Client: The target is a DUF433 domain-containing protein from Chloroflexota.

Target sequence: MIEKATRMSEVTVLSIDTIVSDPKIRSGRPIIAGTTLMVQDVAAHHIYRKYTPEELAAQLQLSLAQVFAALAYYYDHKDEIDAQIEENDRLIREAKEKGFGQRHPPVLR

Starting nanobody, numbered sequentially like the target: EVQLVESGGGLVQAGGSLRLSCVASGITLSPFYAAWYRQPPGNERDWVATIELTRPTYADSVKGRFTVSRDNAKNTLYLQMNSLEPEDTATYYCWDQGELIWGQGTLVTVSS

In silico complex, binder last:
């Protein structure tokens, strides 16, 4: 039997597992673990709607640690999450505007 | 399995009230954005009301008469419709931003 013992540097990695992806929830978009709350929405509301982290925590019944973990994940994956925010904003704008372009949005899942 | 189901529609006389419900199953409604739309007979779908976190907004034609609200514990979006007019006759749909889906609609008919 071959055992593999790996020793990294003197640094011990401490993980934060607050941000997860589950293909059964929000189509696998990043969420806060134990919730269906997406990083894209927490980030968008803090950055563009100007909610403080404390306001978001109170309104969403989250800890500050959960809110700050979502924001940290956002800044570490900014291009990905910004694309998600832009697509979400586009769909909201289309659904809200009157005219010929919005009849039935696609059924997802 | 994953769906939004509107209910509470029916026939009502002008000046009356109805409360519509939209119950999500298989998913949790997004607390960030949900909305009501309506499609009058023979017309395009119109926006009615939106709730973003705790902030409602309304189309001018319903402002002051309709109230959107959400009960997260019941996974339900509501539309309270007061002072109904014949022009409010439509099929009412809810929309959830989290899953980008629509309900199948509930018919409201307002007679004069």
């Amino acid at each position: 039997m071959i055992e593999k013992a790996t020793r990294m540097s003197e640094v011990t990695v401490l993980s934060i597992d607050t941000i997860v992806s589950d293909p059964k929830i929000r189509s696998g978009r990043p969420i806060i673990a134990g919730t269906t709350l997406m990083v894209q929405d927490v980030a968008a509301h803090h950055i563009y709607r100007k909610y403080t982290p404390e306001e978001l925590a109170a309104q969403l019944q989250l800890s500050l640690a959960q809110v700050f973990a979502a924001l940290a994940y956002y800044y570490d994956h900014k291009d990905e999450i910004d694309a998600q925010i832009e697509e979400n904003d586009r769909l909201i704008r289309e659904a809200k505007e009157k005219g010929f372009g919005q009849r039935h949005p696609p059924v997802l899942r | 399995e994953v769906q939004l189901v509107e209910s509470g529609g029916g026939l009502v006389q002008a000046g009356g009230s109805l409360r519509l419900s939209c119950v999500a199953s298989g998913i949790t409604l997004s607390p960030f954005y949900a909305a009501w739309y309506r499609q009058p007979p023979g017309n395009e779908r119109d926006w009615v009301a939106t709730i973003e976190l705790t902030r409602p907004t309304y189309a001018d034609s319903v402002k002051g008469r309709f109230t959107v609200s959400r009960d997260n514990a019941k996974n339900t979006l509501y539309l309270q419709m007061n002072s109904l007019e014949p022009e409010d006759t439509a099929t009412y749909y809810c929309w959830d931003q989290g899953e980008l889906i629509w309900g199948q609609g509930t018919l409201v008919t307002v007679s004069s």

Consultant: The structures and binding effects here all come from computation, not from measurement.

Client: The first round changes the binder's Arg55 to Lys, in CDR2. What happens?

Consultant: Predicted affinity holds steady, so the starting design remains the parent. Arg55 hydrogen-bonds to and rests against the target's Tyr51, whereas Lys makes no lasting contact and the binder shifts. That interaction appears dispensable here.

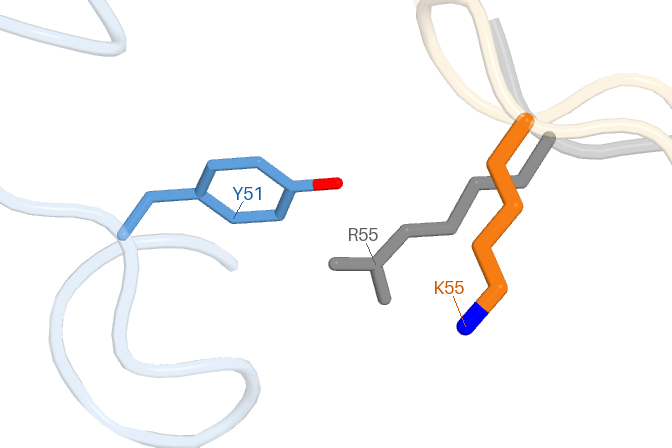
Arg55 to Lys beside the target's Tyr51, with the old side chain gray, the new one orange and target residues blue. In every panel, a dashed line is a polar contact in that particular model; a bond that most other predictions lack is treated as absent in the text.

Client: What about Gln97 to Phe, in CDR3?

Consultant: This is predicted to impair binding and is dropped. Gln97 hydrogen-bonds to the target's Asp41 and Asn88, which a Phe side chain cannot do. The ring lies against the target's Ile92 instead, apparently a poor trade, and the binder also loses contacts at Trp47 and Leu53.

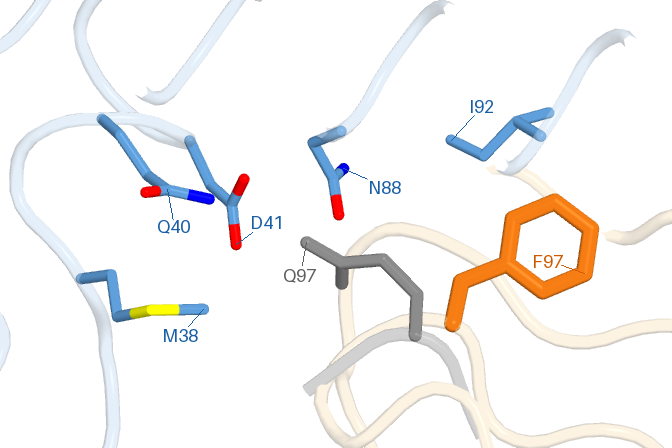
Gln97 to Phe, with target residues including Asp41, Asn88 and Ile92.

Client: And next door, Gly98 to Val?

Consultant: Predicted affinity is about the same, and the parent stays. Gly98's backbone hydrogen bond to the target's Arg29 gives way to Val packing against the target's Arg26 and Met38. The binder repositions, with gains and losses elsewhere that may cancel.

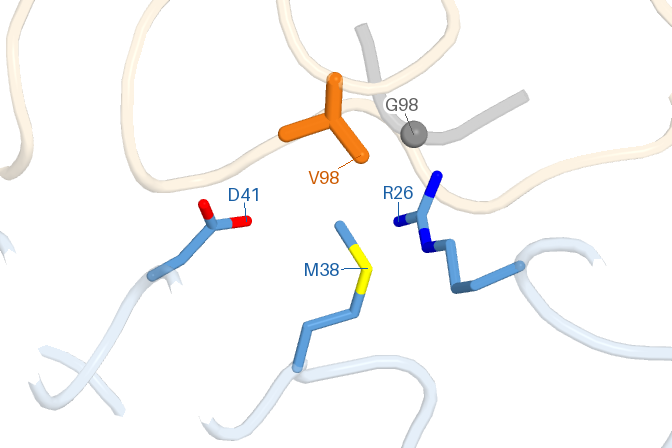
Gly98 to Val, with the target's Arg26, Met38 and Asp41.

Client: How does Ile101 to Val fare, also in CDR3?

Consultant: It makes no real difference to predicted binding and is not kept. Neither side chain holds a steady contact with the target. The binder's Arg55 lets go of the target's Tyr51, again without evident cost.

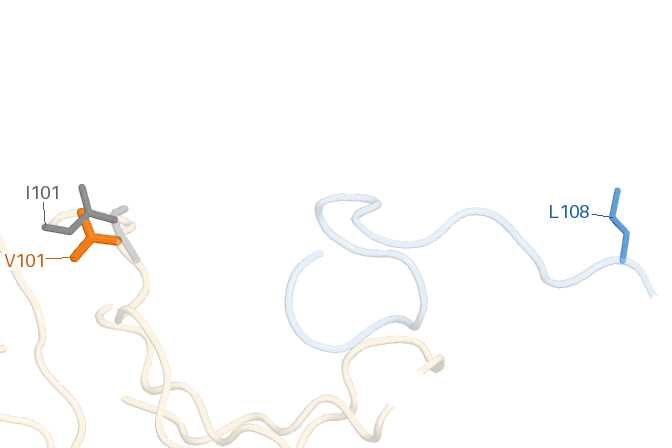
Ile101 to Val, with the target's Leu108.

Client: What does Leu100 to Ile do in the same loop?

Consultant: Predicted affinity increases, and this design becomes the parent. Both side chains sit against Leu91 on a target helix, so the contacts do not explain the gain. Ile branches closer to the backbone and may suit this hydrophobic spot better.

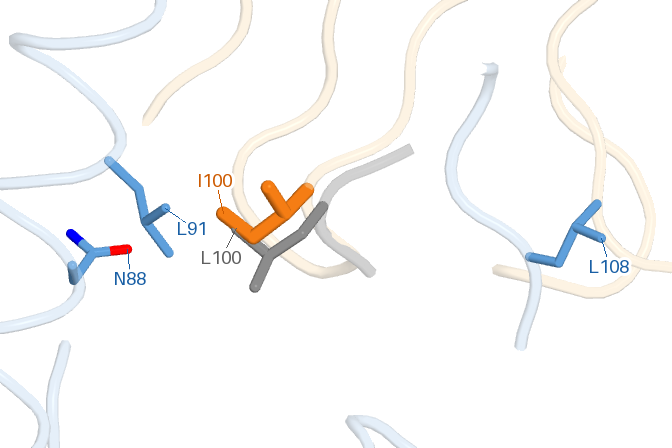
Leu100 to Ile, with the target's Asn88, Leu91 and Leu108.

Client: Next is Phe32 to Thr, in CDR1.

Consultant: Predicted affinity decreases sharply, so Phe stays. Its ring nestles among the target's Leu37, Asp41, Val42, His45 and Leu60. Thr loses Leu37 and Val42, and the binder shifts. A small polar side chain probably leaves this largely hydrophobic site underfilled.

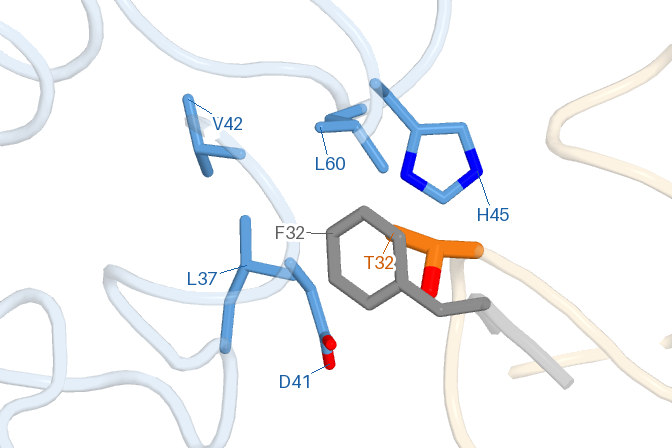
Phe32 to Thr, with the target's Leu37, Asp41, Val42, His45 and Leu60.

Client: What follows from Glu99 to Arg, in CDR3?

Consultant: It is predicted to impair binding severely and is discarded. Glu99 forms a salt bridge with the target's Arg26 and hydrogen-bonds to its backbone. Arg finds no stable partner, plausibly because the two positive charges repel. The binder moves, and its Gly98 and Ile100 lose their holds on the target's Arg29 and Leu91.

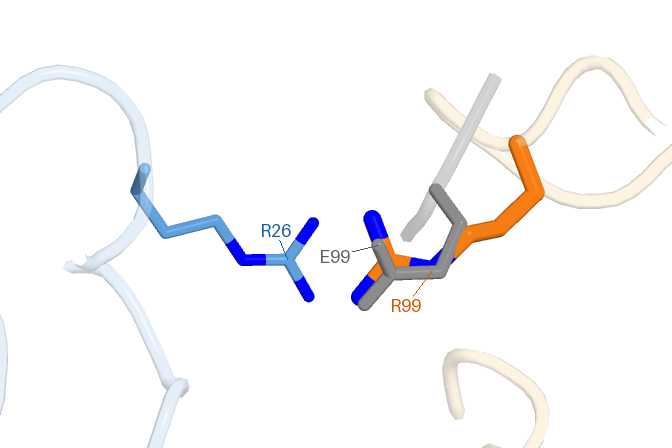
Glu99 to Arg near the target's Arg26, with the old binder laid onto the new pose.

Client: What does Arg55 to Lys do now that the parent has Ile100?

Consultant: Once more, predicted affinity is essentially unchanged, and Arg stays. The hydrogen bond and packing with the target's Tyr51 disappear as before, supporting the idea that they add little in these designs.

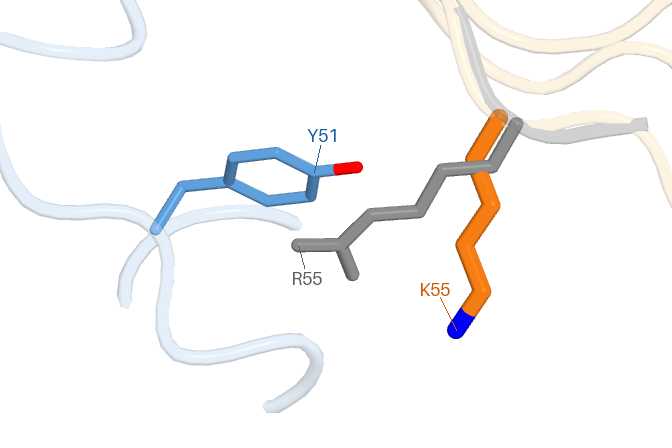
Arg55 to Lys, with the target's Tyr51.

Client: And Thr54 to Gly, in CDR2?

Consultant: Predicted binding stays level, so the parent is retained. Thr54 only grazes the target's Gln59, and Gly makes no persistent contact, so there seems little to lose in this pose. The binder's Glu52 also stops touching the target's His45.

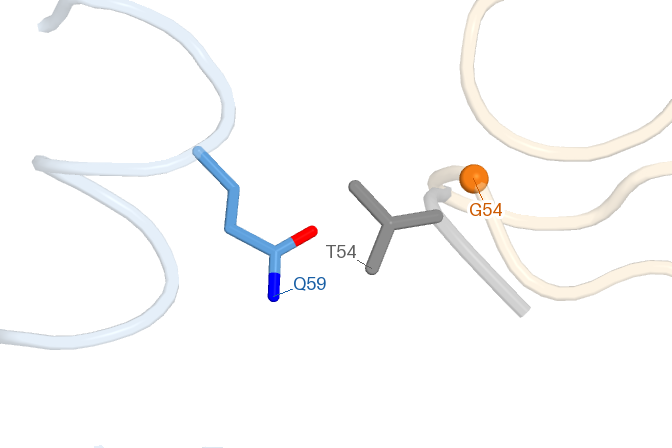
Thr54 to Gly, with the target's Gln59.

Client: How about Ile100 to Glu?

Consultant: Predicted affinity decreases steeply, and Ile stays. Glu gains a salt bridge with the target's Arg29 but gives up the packing on its Leu91, while the binder's Gly98 loses its backbone bond to Arg29. Taken with Leu and Ile, this suggests that hydrophobic contact is worth more here than a charge pair.

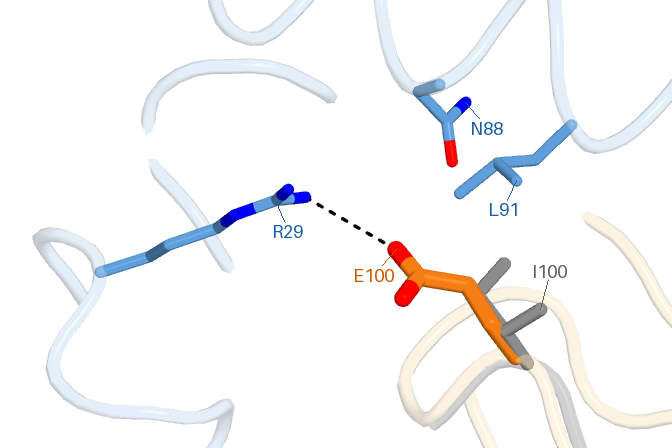
Ile100 to Glu, with the target's Arg29, Asn88 and Leu91.

Client: What happens with Glu99 to Asn?

Consultant: This change is predicted to improve binding and is carried forward. Asn gives up the salt bridge but still hydrogen-bonds to the target's Arg26. The binder settles differently: its Tyr37 and Glu52 gain hydrogen bonds to the target's Lys96 and Tyr51, and its Arg45 meets the target's Phe100. Some contacts go, including the bond from the binder's Thr28 to the target's Arg26. The gain may come from the new pose as a whole. Evidently position 99 need not be negative, although positive Arg fares badly.

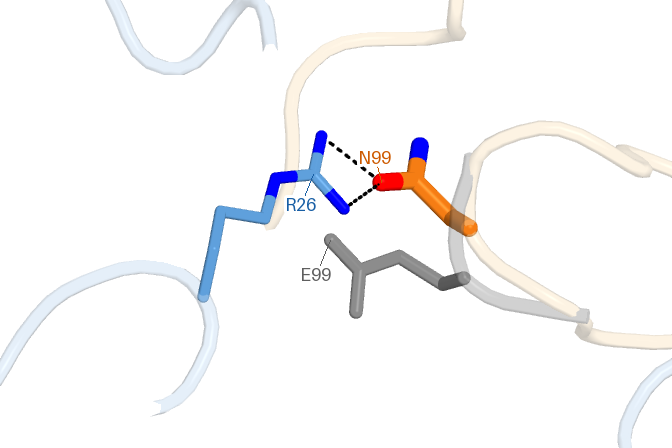
Glu99 to Asn near the target's Arg26, with the old binder laid onto the new pose.

Client: And Thr54 to Gly on this parent, with Asn99?

Consultant: Here predicted affinity increases, giving a new parent. Thr54 now packs against and hydrogen-bonds to the target's Gln59, which Gly only brushes, so the local contacts do not account for the gain. The binder's Leu53, however, picks up the target's His45. Perhaps flexible Gly lets its neighbor settle in this pose. The same change was neutral earlier, so its value appears to depend on context.

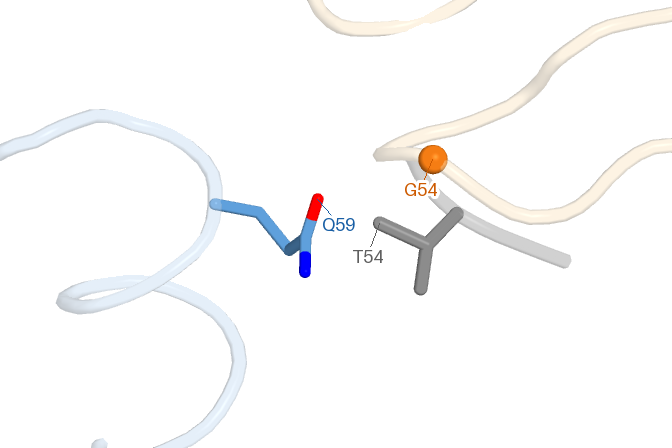
Thr54 to Gly on the Asn99 parent, with the target's Gln59.

Client: What about that neighbor, Leu53 to Phe?

Consultant: A large decrease in predicted affinity leaves Leu in place. Leu53 fits against the target's His45, Tyr51, Gln59 and Leu60. Phe keeps these and adds the target's Leu56, but the binder's Glu52 loses its backbone bond to the target's Tyr51, and its Val2 and Tyr37 lose contacts too. The ring may be too bulky to fit without disturbing the rest.

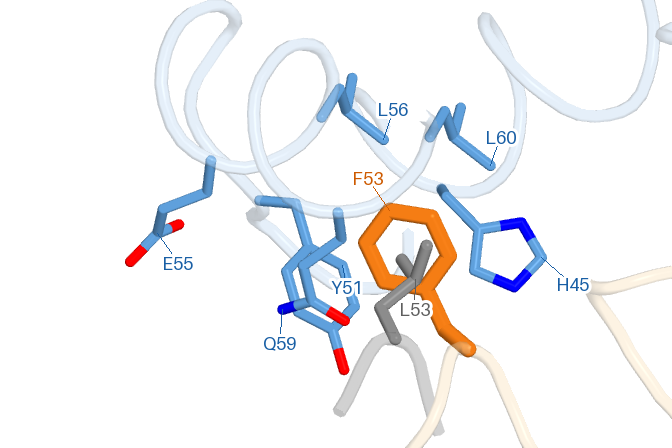
Leu53 to Phe, with target residues including His45, Tyr51, Leu56, Gln59 and Leu60.

Client: How does Pro31 to Ser turn out, in CDR1?

Consultant: It is predicted to impair binding, so Pro stays. Pro31 lies against the target's Leu37 and Leu60, while Ser scarcely reaches Leu60. Those leucines likely prefer the nonpolar ring, which may also stiffen the loop.

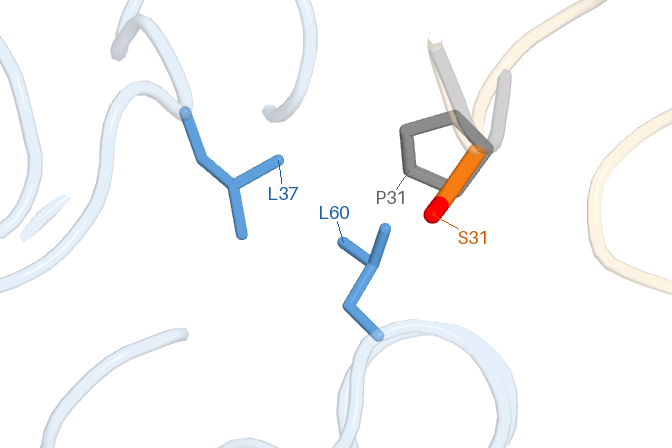
Pro31 to Ser, with the target's Leu37 and Leu60.

Client: And Glu52 to Phe, in CDR2?

Consultant: Predicted affinity decreases greatly, and the parent is unchanged. Glu52 makes a salt bridge with the target's Arg49 and hydrogen bonds with its Tyr51. Phe lies against the target's His45, Arg49 and Tyr51 but makes none of those bonds, and packing probably cannot replace them. The binder's Phe32 and Leu53 also lose the target's Val42 and His45, respectively.

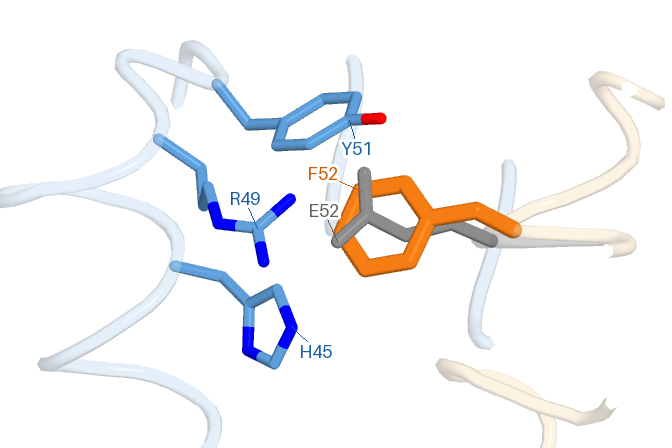
Glu52 to Phe, with the target's His45, Arg49 and Tyr51.

Client: What does Phe32 to Tyr do?

Consultant: Predicted affinity decreases, so Phe is kept. Tyr retains the target's Asp41, His45 and Leu60 and adds its Leu37, but loses its Val42, as Thr did. The binder shifts, dropping contacts at its Val2, Tyr93 and Ile100. The added hydroxyl may be unwelcome in a site that suits a plain ring.

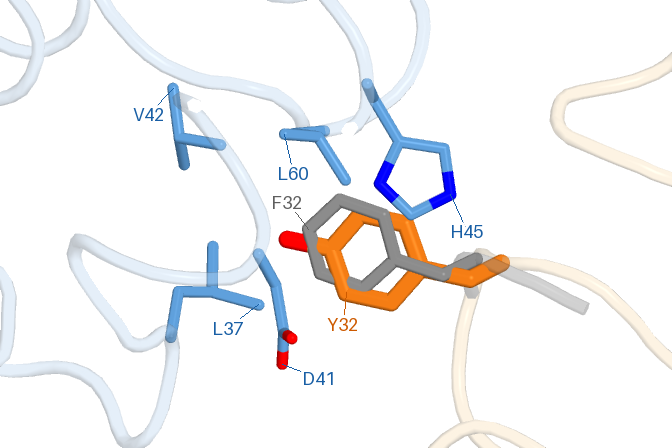
Phe32 to Tyr, with the target's Leu37, Asp41, Val42, His45 and Leu60.

Client: Which design is best overall?

Consultant: The one combining Leu100 to Ile, Glu99 to Asn and Thr54 to Gly. It is predicted to bind far better than the start, with a confidently modelled interface.

Its sequence: EVQLVESGGGLVQAGGSLRLSCVASGITLSPFYAAWYRQPPGNERDWVATIELGRPTYADSVKGRFTVSRDNAKNTLYLQMNSLEPEDTATYYCWDQGNIIWGQGTLVTVSS

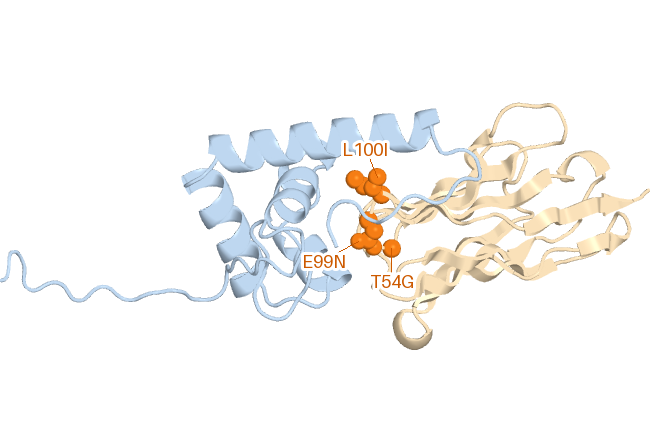
The final complex, with the target pale blue, the binder pale orange and the changed side chains as orange spheres.

Client: So what does this target want from a binder?

Consultant: The predictions favor well-fitted hydrophobic side chains at the binder's Pro31, Phe32 and Leu53, covering the target's Leu37, Val42, His45 and Leu60, and at Ile100, against the target's Leu91, Ile92 and Val107. They favor polar partners elsewhere: Glu52 for the target's Arg49 and Tyr51, neutral Asn99 for its Arg26, and Gln97, which ends up bonded to its Lys96. Gly54 helps once Asn99 is present. The framework also meets the target from Ala95 to Pro106, though no round tests those binder residues.

The binder's positions 55, 98 and 101 tolerate the changes tried. The predictions argue against Ser at 31, Thr or Tyr at 32, Phe at 52, 53 or 97, a positive charge at 99 and a negative one at 100.